Client: My target is a bacterial DNA-binding transcriptional regulator of the ArsR family. Its site is a largely nonpolar surface of helices and loops, with some acidic residues.

Target sequence: MFASTRTYTGYVIPQHPERHQIRLENVLTALGNPLRLKIVRTLAAGGEQACGTILDGVSKSTLTRHWKVLRDSGIIWQRPYGRENLLSLRREDLDARFPGLLDALLTAADVEQTESSPDASERQVTPTSAEATA

Starting minibinder: SVAELERLLKQLRRILRRFKREYEQSDGDDDENIAFKIRIAKRVISKVKKRRRRLRRAEGGEGEEEEEEEEEEQ

Predicted complex (target, then binder):
């Protein structure tokens, strides 16, 4: 067992970091986008799914860009199957690497879905320093 | 384990501080995206603290400082 046990027999192996290469900052950055957070929620609820069934109303190119970010951060597997890409959460890797993180993320995602649905770009004050500064 | 959750919290707080600096240094183009990831990081921290409290109770009820839940604001 050398590089990875996740090498698929597919023809091109997408860039999936090894478990030990997954960095927490990259995971949080990847999930700091409403669309990517929704993708992760959908995969958590339904397990492995074809990319075409994950989100309604999102162009194929946009959706591809977002799951590539999730893949590169180590959050999801992209598994080629026929003409489709099947996406799934890397639960085992995330739980082993950061125990407790995935459950907390999914719970936080549920809260975000109810609070930010109306407008993902709420502008309460000037955008430069309004709420991120402490 | 509790120790694992404590290590996770330390990392999360450091990352949250880094995201806050990014927001301060942003000139508006990316502030919405940075604010969103700050919000998510804060919620993740809150949930990990809640899980740590539950685990401490299961292990004997001895926690460091029995931090109260931050969930009561719904």
């Amino acid at each position: 067992m050398f590089a990875s046990t996740r090498t698929y027999t597919g023809y091109v192996i997408p860039q999936h970091p090894e478990r030990h290469q997954i960095r927490l900052e990259n995971v949080l950055t990847a999930l700091g986008n409403p669309l990517r957070l929704k993708i992760v929620r959908t995969l958590a609820a339904g397990g492995e799914q074809a990319c075409g069934t994950i989100l309604d109303g999102v162009s194929k190119s946009t959706l591809t860009r977002h799951w590539k970010v999730l893949r590169d951060s180590g959050i999801i597997w992209q598994r080629p199957y026929g003409r489709e890409n099947l996406l799934s959460l890397r639960r085992e890797d995330l739980d082993a690497r950061f125990p407790g993180l995935l459950d907390a993320l999914l719970t936080a995602a549920d809260v975000e879905q109810t609070e930010s649905s109306p407008d993902a770009s709420e502008r309460q004050v000037t955008p430069t320093s309004a709420e991120a500064t402490a | 384990s509790v120790a694992e959750l404590e290590r996770l919290l330390k990392q999360l707080r450091r990352i949250l501080r880094r995201f806050k600096r990014e927001y301060e240094q942003s000139d508006g183009d990316d502030d919405e995206n940075i604010a969103f990831k700050i919000r998510i990081a804060k919620r993740v921290i809150s949930k990990v603290k809640k899980r740590r409290r539950r685990l401490r109770r299961a292990e004997g009820g001895e926690g460091e400082e029995e931090e109260e839940e931050e969930e009561e604001e719904q």

How do they meet?

Consultant: Structures and outcomes here are all computed rather than measured, with each effect reflecting how a model rates the predicted interface. The binder's first helix lays L8, L12, I15 and F19 across a patch formed by target L24, L28, F98 and L101. Its second helix runs from target G32 and L37 toward A104 and L105. Binder arginines form salt bridges with target E25, D103, E112 and E115.

Client: What does L12→M/R51→E do?

Consultant: Predicted affinity is essentially unchanged, so the parent sequence, our best so far, stays. Methionine keeps leucine's contacts with target L24 and L28. E51 loses the salt bridge to target D103, suggesting that pairing is dispensable.

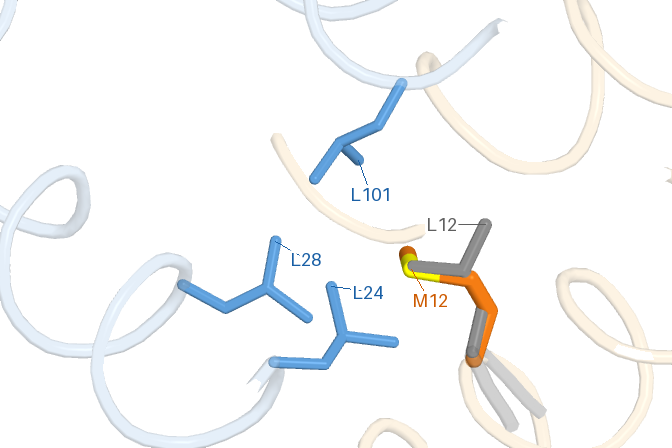
L12→M beside target L24, L28 and L101, with the old side chain gray, the new one orange and target residues blue. In every panel, a dashed line is a polar contact in that particular model; the text counts only contacts that most of the models share.

Client: And L8→Y/I15→L/E24→N/E32→I?

Consultant: This mutant underperforms in silico. Y8 hydrogen-bonds to the backbone of target F98 and P99 but leaves L101. The binder shifts, and its residues 12 and 15 lose target L28. Binder positions 24 and 32 make no lasting contact, so disturbed nonpolar packing is a plausible cause.

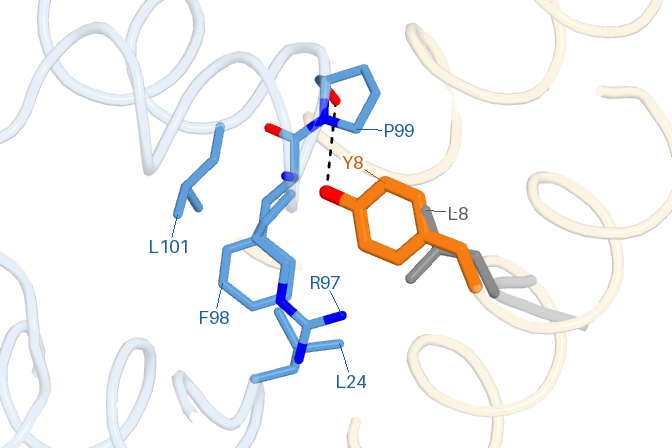
L8→Y near target F98, P99 and L101, with the old binder laid onto the new pose.

Client: What about F36→G/R43→L?

Consultant: The pair is predicted to boost binding and enters the parent sequence. Glycine gives up the ring's contacts with target N33, P34, L37 and E112. L43 loses the salt bridges to target E112 and E115 but still rests against A108 and V111. Leucine may suit that nonpolar patch better, though neither edit is tested alone.

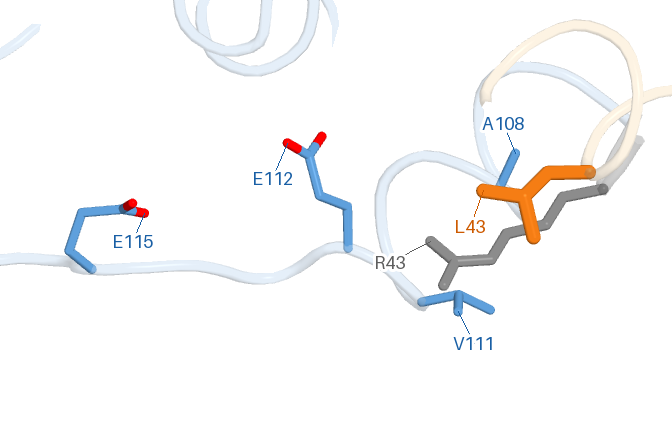
R43→L beside target A108, V111, E112 and E115.

Client: How does R18→Y/I40→W fare?

Consultant: Predicted affinity decreases. W40 reaches beyond target L37 to L28, L31, G32 and L105, and hydrogen-bonds to the L28 backbone. However, Y18 cannot keep the salt bridge to target E25, and binder F19 loses target L28. The large ring may gain its contacts at its neighbours' expense.

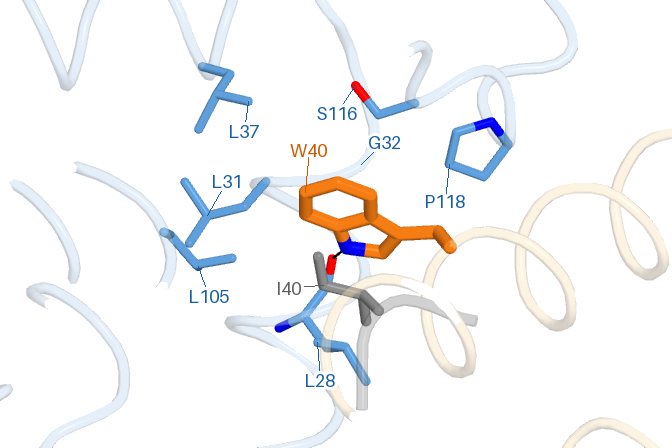
I40→W among target L28, L31, G32, L37 and L105.

Client: And I15→Y/A41→W/V44→M/K47→F?

Consultant: This mutant is far less likely to bind, by the model, which cannot place it reliably. The old residues lie against or near target L28, A104 and L105. Every replacement is bulkier, so crowding is plausible, but no single edit can be blamed.

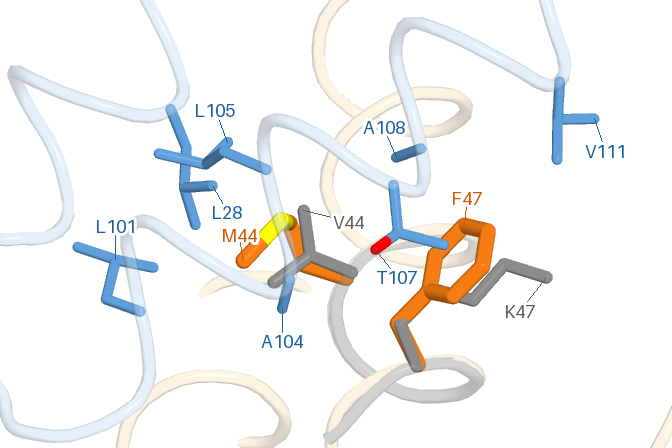
V44→M/K47→F laid onto the parent's pose, near target A104, L105 and T107.

Client: What happens with I34→L/K37→Q/I40→L/K47→A?

Consultant: Predicted binding holds level, and the edits are not kept. L40 retains target L37 and adds L28, L31, G32 and L105, so touching more need not bring a gain. Q37 still meets target T29, A47 still meets target A104 and T107, and binder position 34 stays off the interface.

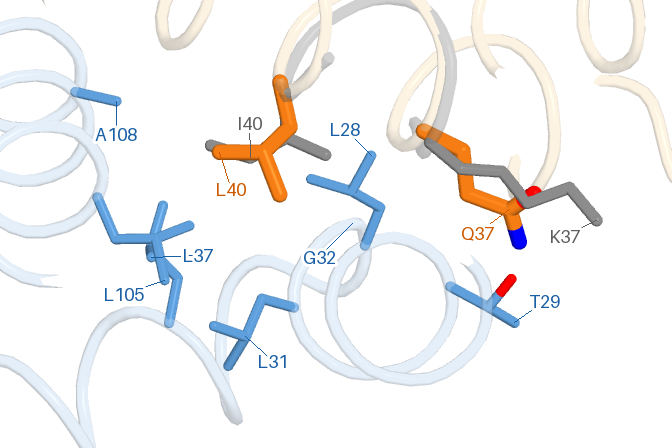
I40→L/K37→Q near target L28, T29, L31 and L37.

Client: And E4→D/R18→M?

Consultant: There is no appreciable change in predicted affinity. D4 stays against target P99. M18 lies along target E25 without the salt bridge, suggesting that this charge pair is not essential.

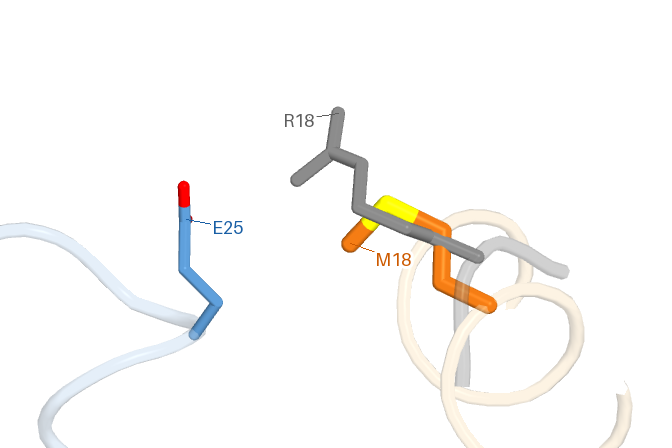
R18→M beside target E25.

Client: What of E4→R/I15→V/G36→A/A41→S?

Consultant: Predicted affinity increases, and this becomes the parent sequence. A36 settles against target G32, which glycine only grazes. R4 keeps target P99, V15 keeps target L24, E25 and L28, and S41 remains at the fringe of that leucine. Such small contact changes do not reveal which edit matters.

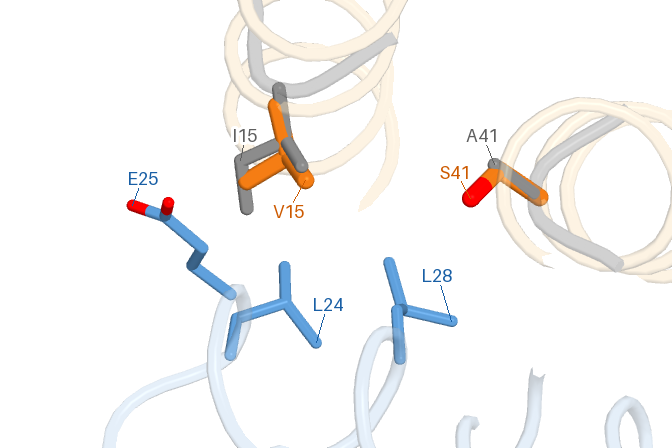
I15→V/A41→S near target L24, E25 and L28.

Client: What does A36→G/G61→L do?

Consultant: It ties with the parent sequence in silico. G36 nearly loses target G32, while L61, in a binder loop, makes no lasting contact. This argues against alanine's methyl group alone explaining the preceding gain.

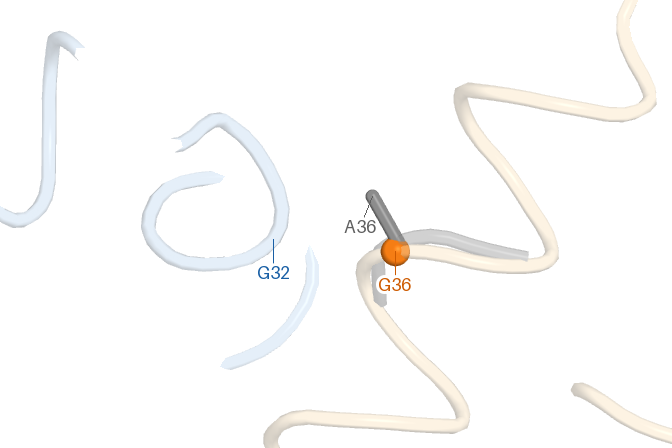
A36→G beside target G32.

Client: And V15→N/L43→F?

Consultant: These edits are predicted to impair binding severely, leaving no dependable pose. Asparagine puts a polar amide where valine meets target L24 and L28, and phenylalanine adds bulk where leucine meets target A108 and V111. Either could be responsible.

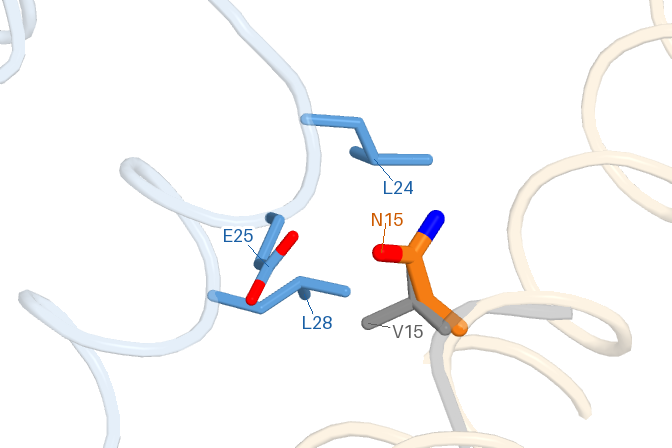
V15→N near target L24, E25 and L28.

Client: How about L8→S/K37→T?

Consultant: The mutant is less likely to bind, by the model. S8 trades leucine's packing against target F98, G100 and L101 for a hydrogen bond to the P99 backbone. Binder residue 37 moves from target T29 to L28. As with Y8, a hydrogen bond seems a poor substitute for leucine's fit.

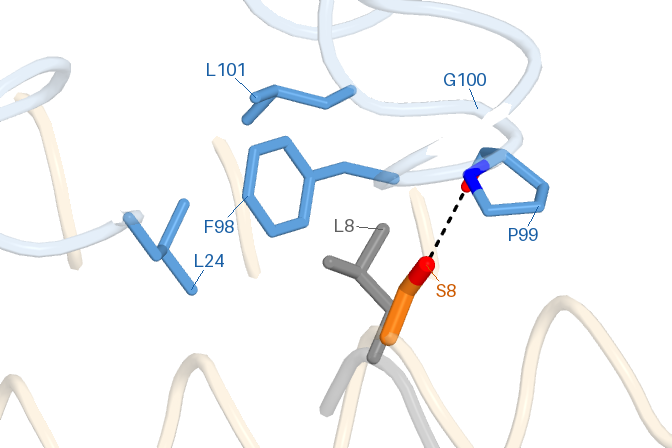
L8→S beside target F98, P99, G100 and L101.

Client: And A36→G/K37→N?

Consultant: Predicted affinity stays about the same. Both positions now only brush the target around T29 and G32, which suggests that they contribute little.

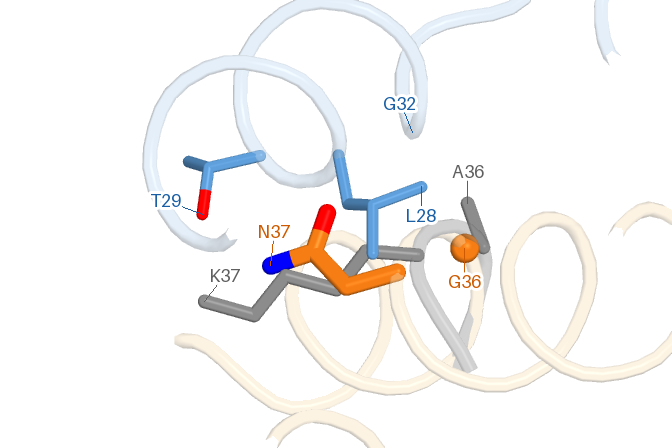
A36→G/K37→N near target L28, T29 and G32.

Client: What comes of R39→K/I40→N?

Consultant: Predicted affinity decreases sharply, and the binder shifts. K39 keeps the positive charge but loses the salt bridge to target E112. N40 leaves target L37 and A108 for G32. An amide probably suits this nonpolar surface poorly, though the lost bridge may also matter.

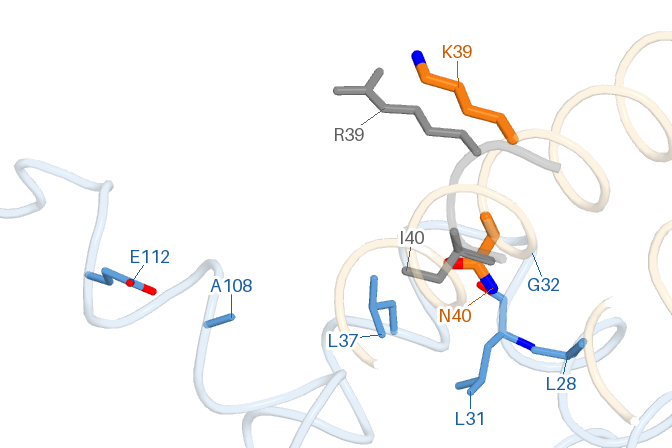
R39→K/I40→N near target G32, L37, A108 and E112.

Client: And L12→V/S41→Y/V48→N/R51→Y?

Consultant: This mutant underperforms badly in silico, with no trustworthy placement. V12 shortens a side chain that meets target L24, Y41 adds bulk near target L28, N48 adds polarity near target A104, and Y51 removes the charge facing target D103. Their effects cannot be separated.

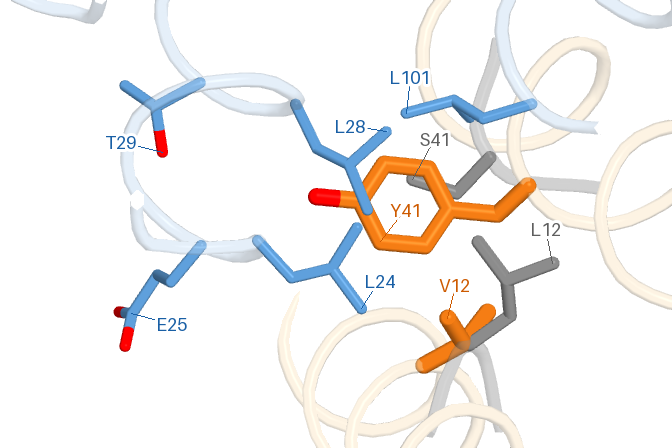
L12→V/S41→Y near target L24, L28 and T29.

Client: What about Q11→Y/V15→I/I40→M/L43→V?

Consultant: The set is predicted to diminish binding greatly, and no reliable pose remains to explain why. Earlier parent sequences carry I15, making it an unlikely culprit. Reshaping binder positions 40 and 43 around target A108, or adding a ring near target L24 and F98, may spoil the fit.

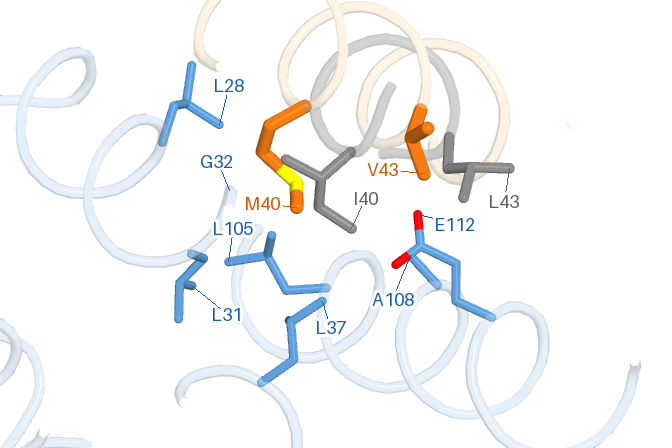
I40→M/L43→V near target L37, L105, A108 and E112.

Client: And R18→K/A36→M/S41→T/S46→R?

Consultant: By the model, binding is about as likely as before, so the parent sequence stands. K18 preserves the salt bridge to target E25, T41 only skims target L28, and R46 has no stable partner. M36 adds target N33, P34 and L37, apparently without benefit.

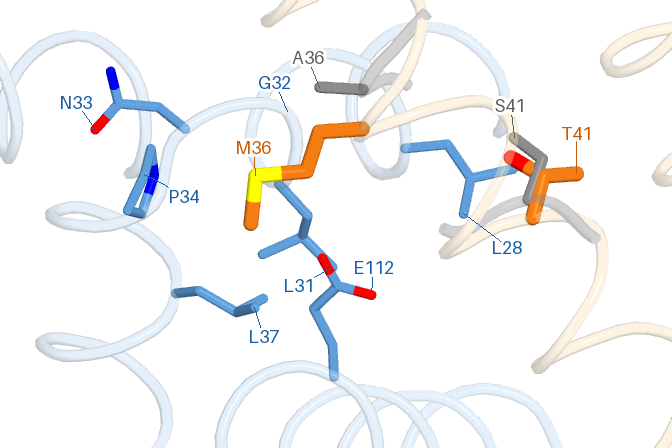
A36→M/S41→T near target L28, G32, N33, P34 and L37.

Client: How does Q11→K/L12→D/R39→K/I40→K do?

Consultant: It is predicted to impair binding drastically, and its position on the target is uncertain. D12 and K40 put charges where nonpolar side chains meet target L24, L37 and A108. Stripping water from a charge without supplying a partner is costly, which may explain the result.

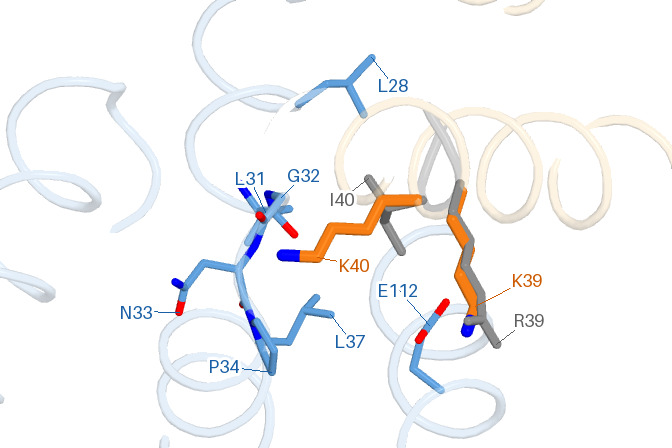
R39→K/I40→K laid onto the parent's pose, near target L31, L37 and E112.

Client: And L12→V/I40→V/L43→Y/V44→A?

Consultant: Predicted affinity decreases steeply. The binder shifts, V12 hardly reaches target L24, and V40 leaves target L37 and A108 for L28, L31 and G32. Y43 hydrogen-bonds to the backbone of target A108 but loses V111 and E112. A44 keeps target L105, while binder R39 loses its salt bridge. Shorter side chains beside a larger ring may seat the helices differently.

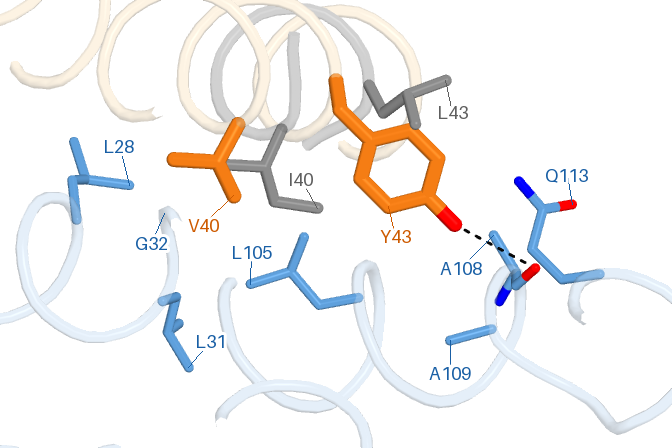
I40→V/L43→Y near target L28, L31, L105 and A108.

Client: What does L8→F/L12→F/V15→A/F19→Y do?

Consultant: The mutant is much less likely to bind, by the model, and has no convincing pose. These edits remodel the first helix's face against target L24, L28, F98 and L101. That face stays largely nonpolar, so shape probably matters as well as hydrophobicity.

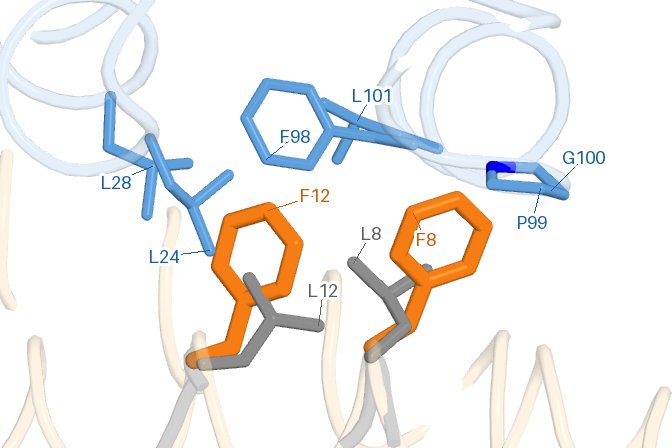
L8→F/L12→F laid onto the parent's pose, near target L24, L28, F98 and L101.

Client: Which design comes out best?

Consultant: The predictions favor the one carrying E4→R/I15→V/F36→A/A41→S/R43→L relative to the start, and its interface is modelled with confidence.

Final sequence: SVARLERLLKQLRRVLRRFKREYEQSDGDDDENIAAKIRISKLVISKVKKRRRRLRRAEGGEGEEEEEEEEEEQ

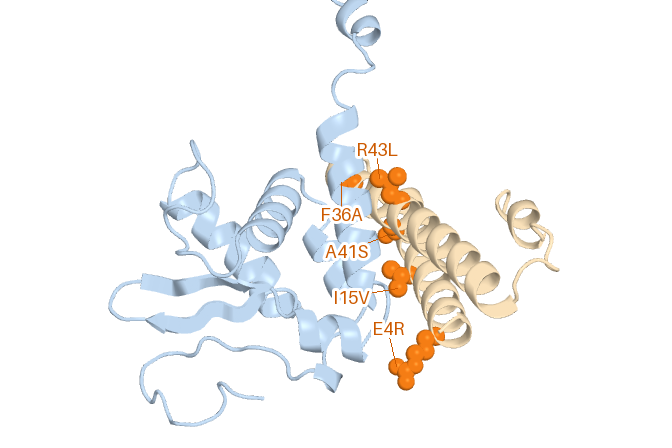
The final complex, with the target pale blue, the binder pale orange and side chains that differ from the start as orange spheres.

Client: So what does this target want from a binder?

Consultant: The predictions favor medium-sized aliphatic side chains at the core, although grouped edits make each preference an inference. On the first helix, that means L8, L12 and valine or isoleucine at 15, which together with F19 cover target L24, L28, F98 and L101. On the second, it means isoleucine or leucine at 40, L43 and V44, against target L37, L105, A108 and V111.

The edges look more forgiving. Binder positions 36 and 37 accept several side chains, and the salt bridges from 18 and 51 appear optional. R39, paired with target E112, is safer kept, and position 41 is best left small.

The predictions disfavor mutants with polar or charged residues at binder positions 8, 12, 15 or 40, or with new aromatic rings in the core, even when these add contacts or backbone hydrogen bonds.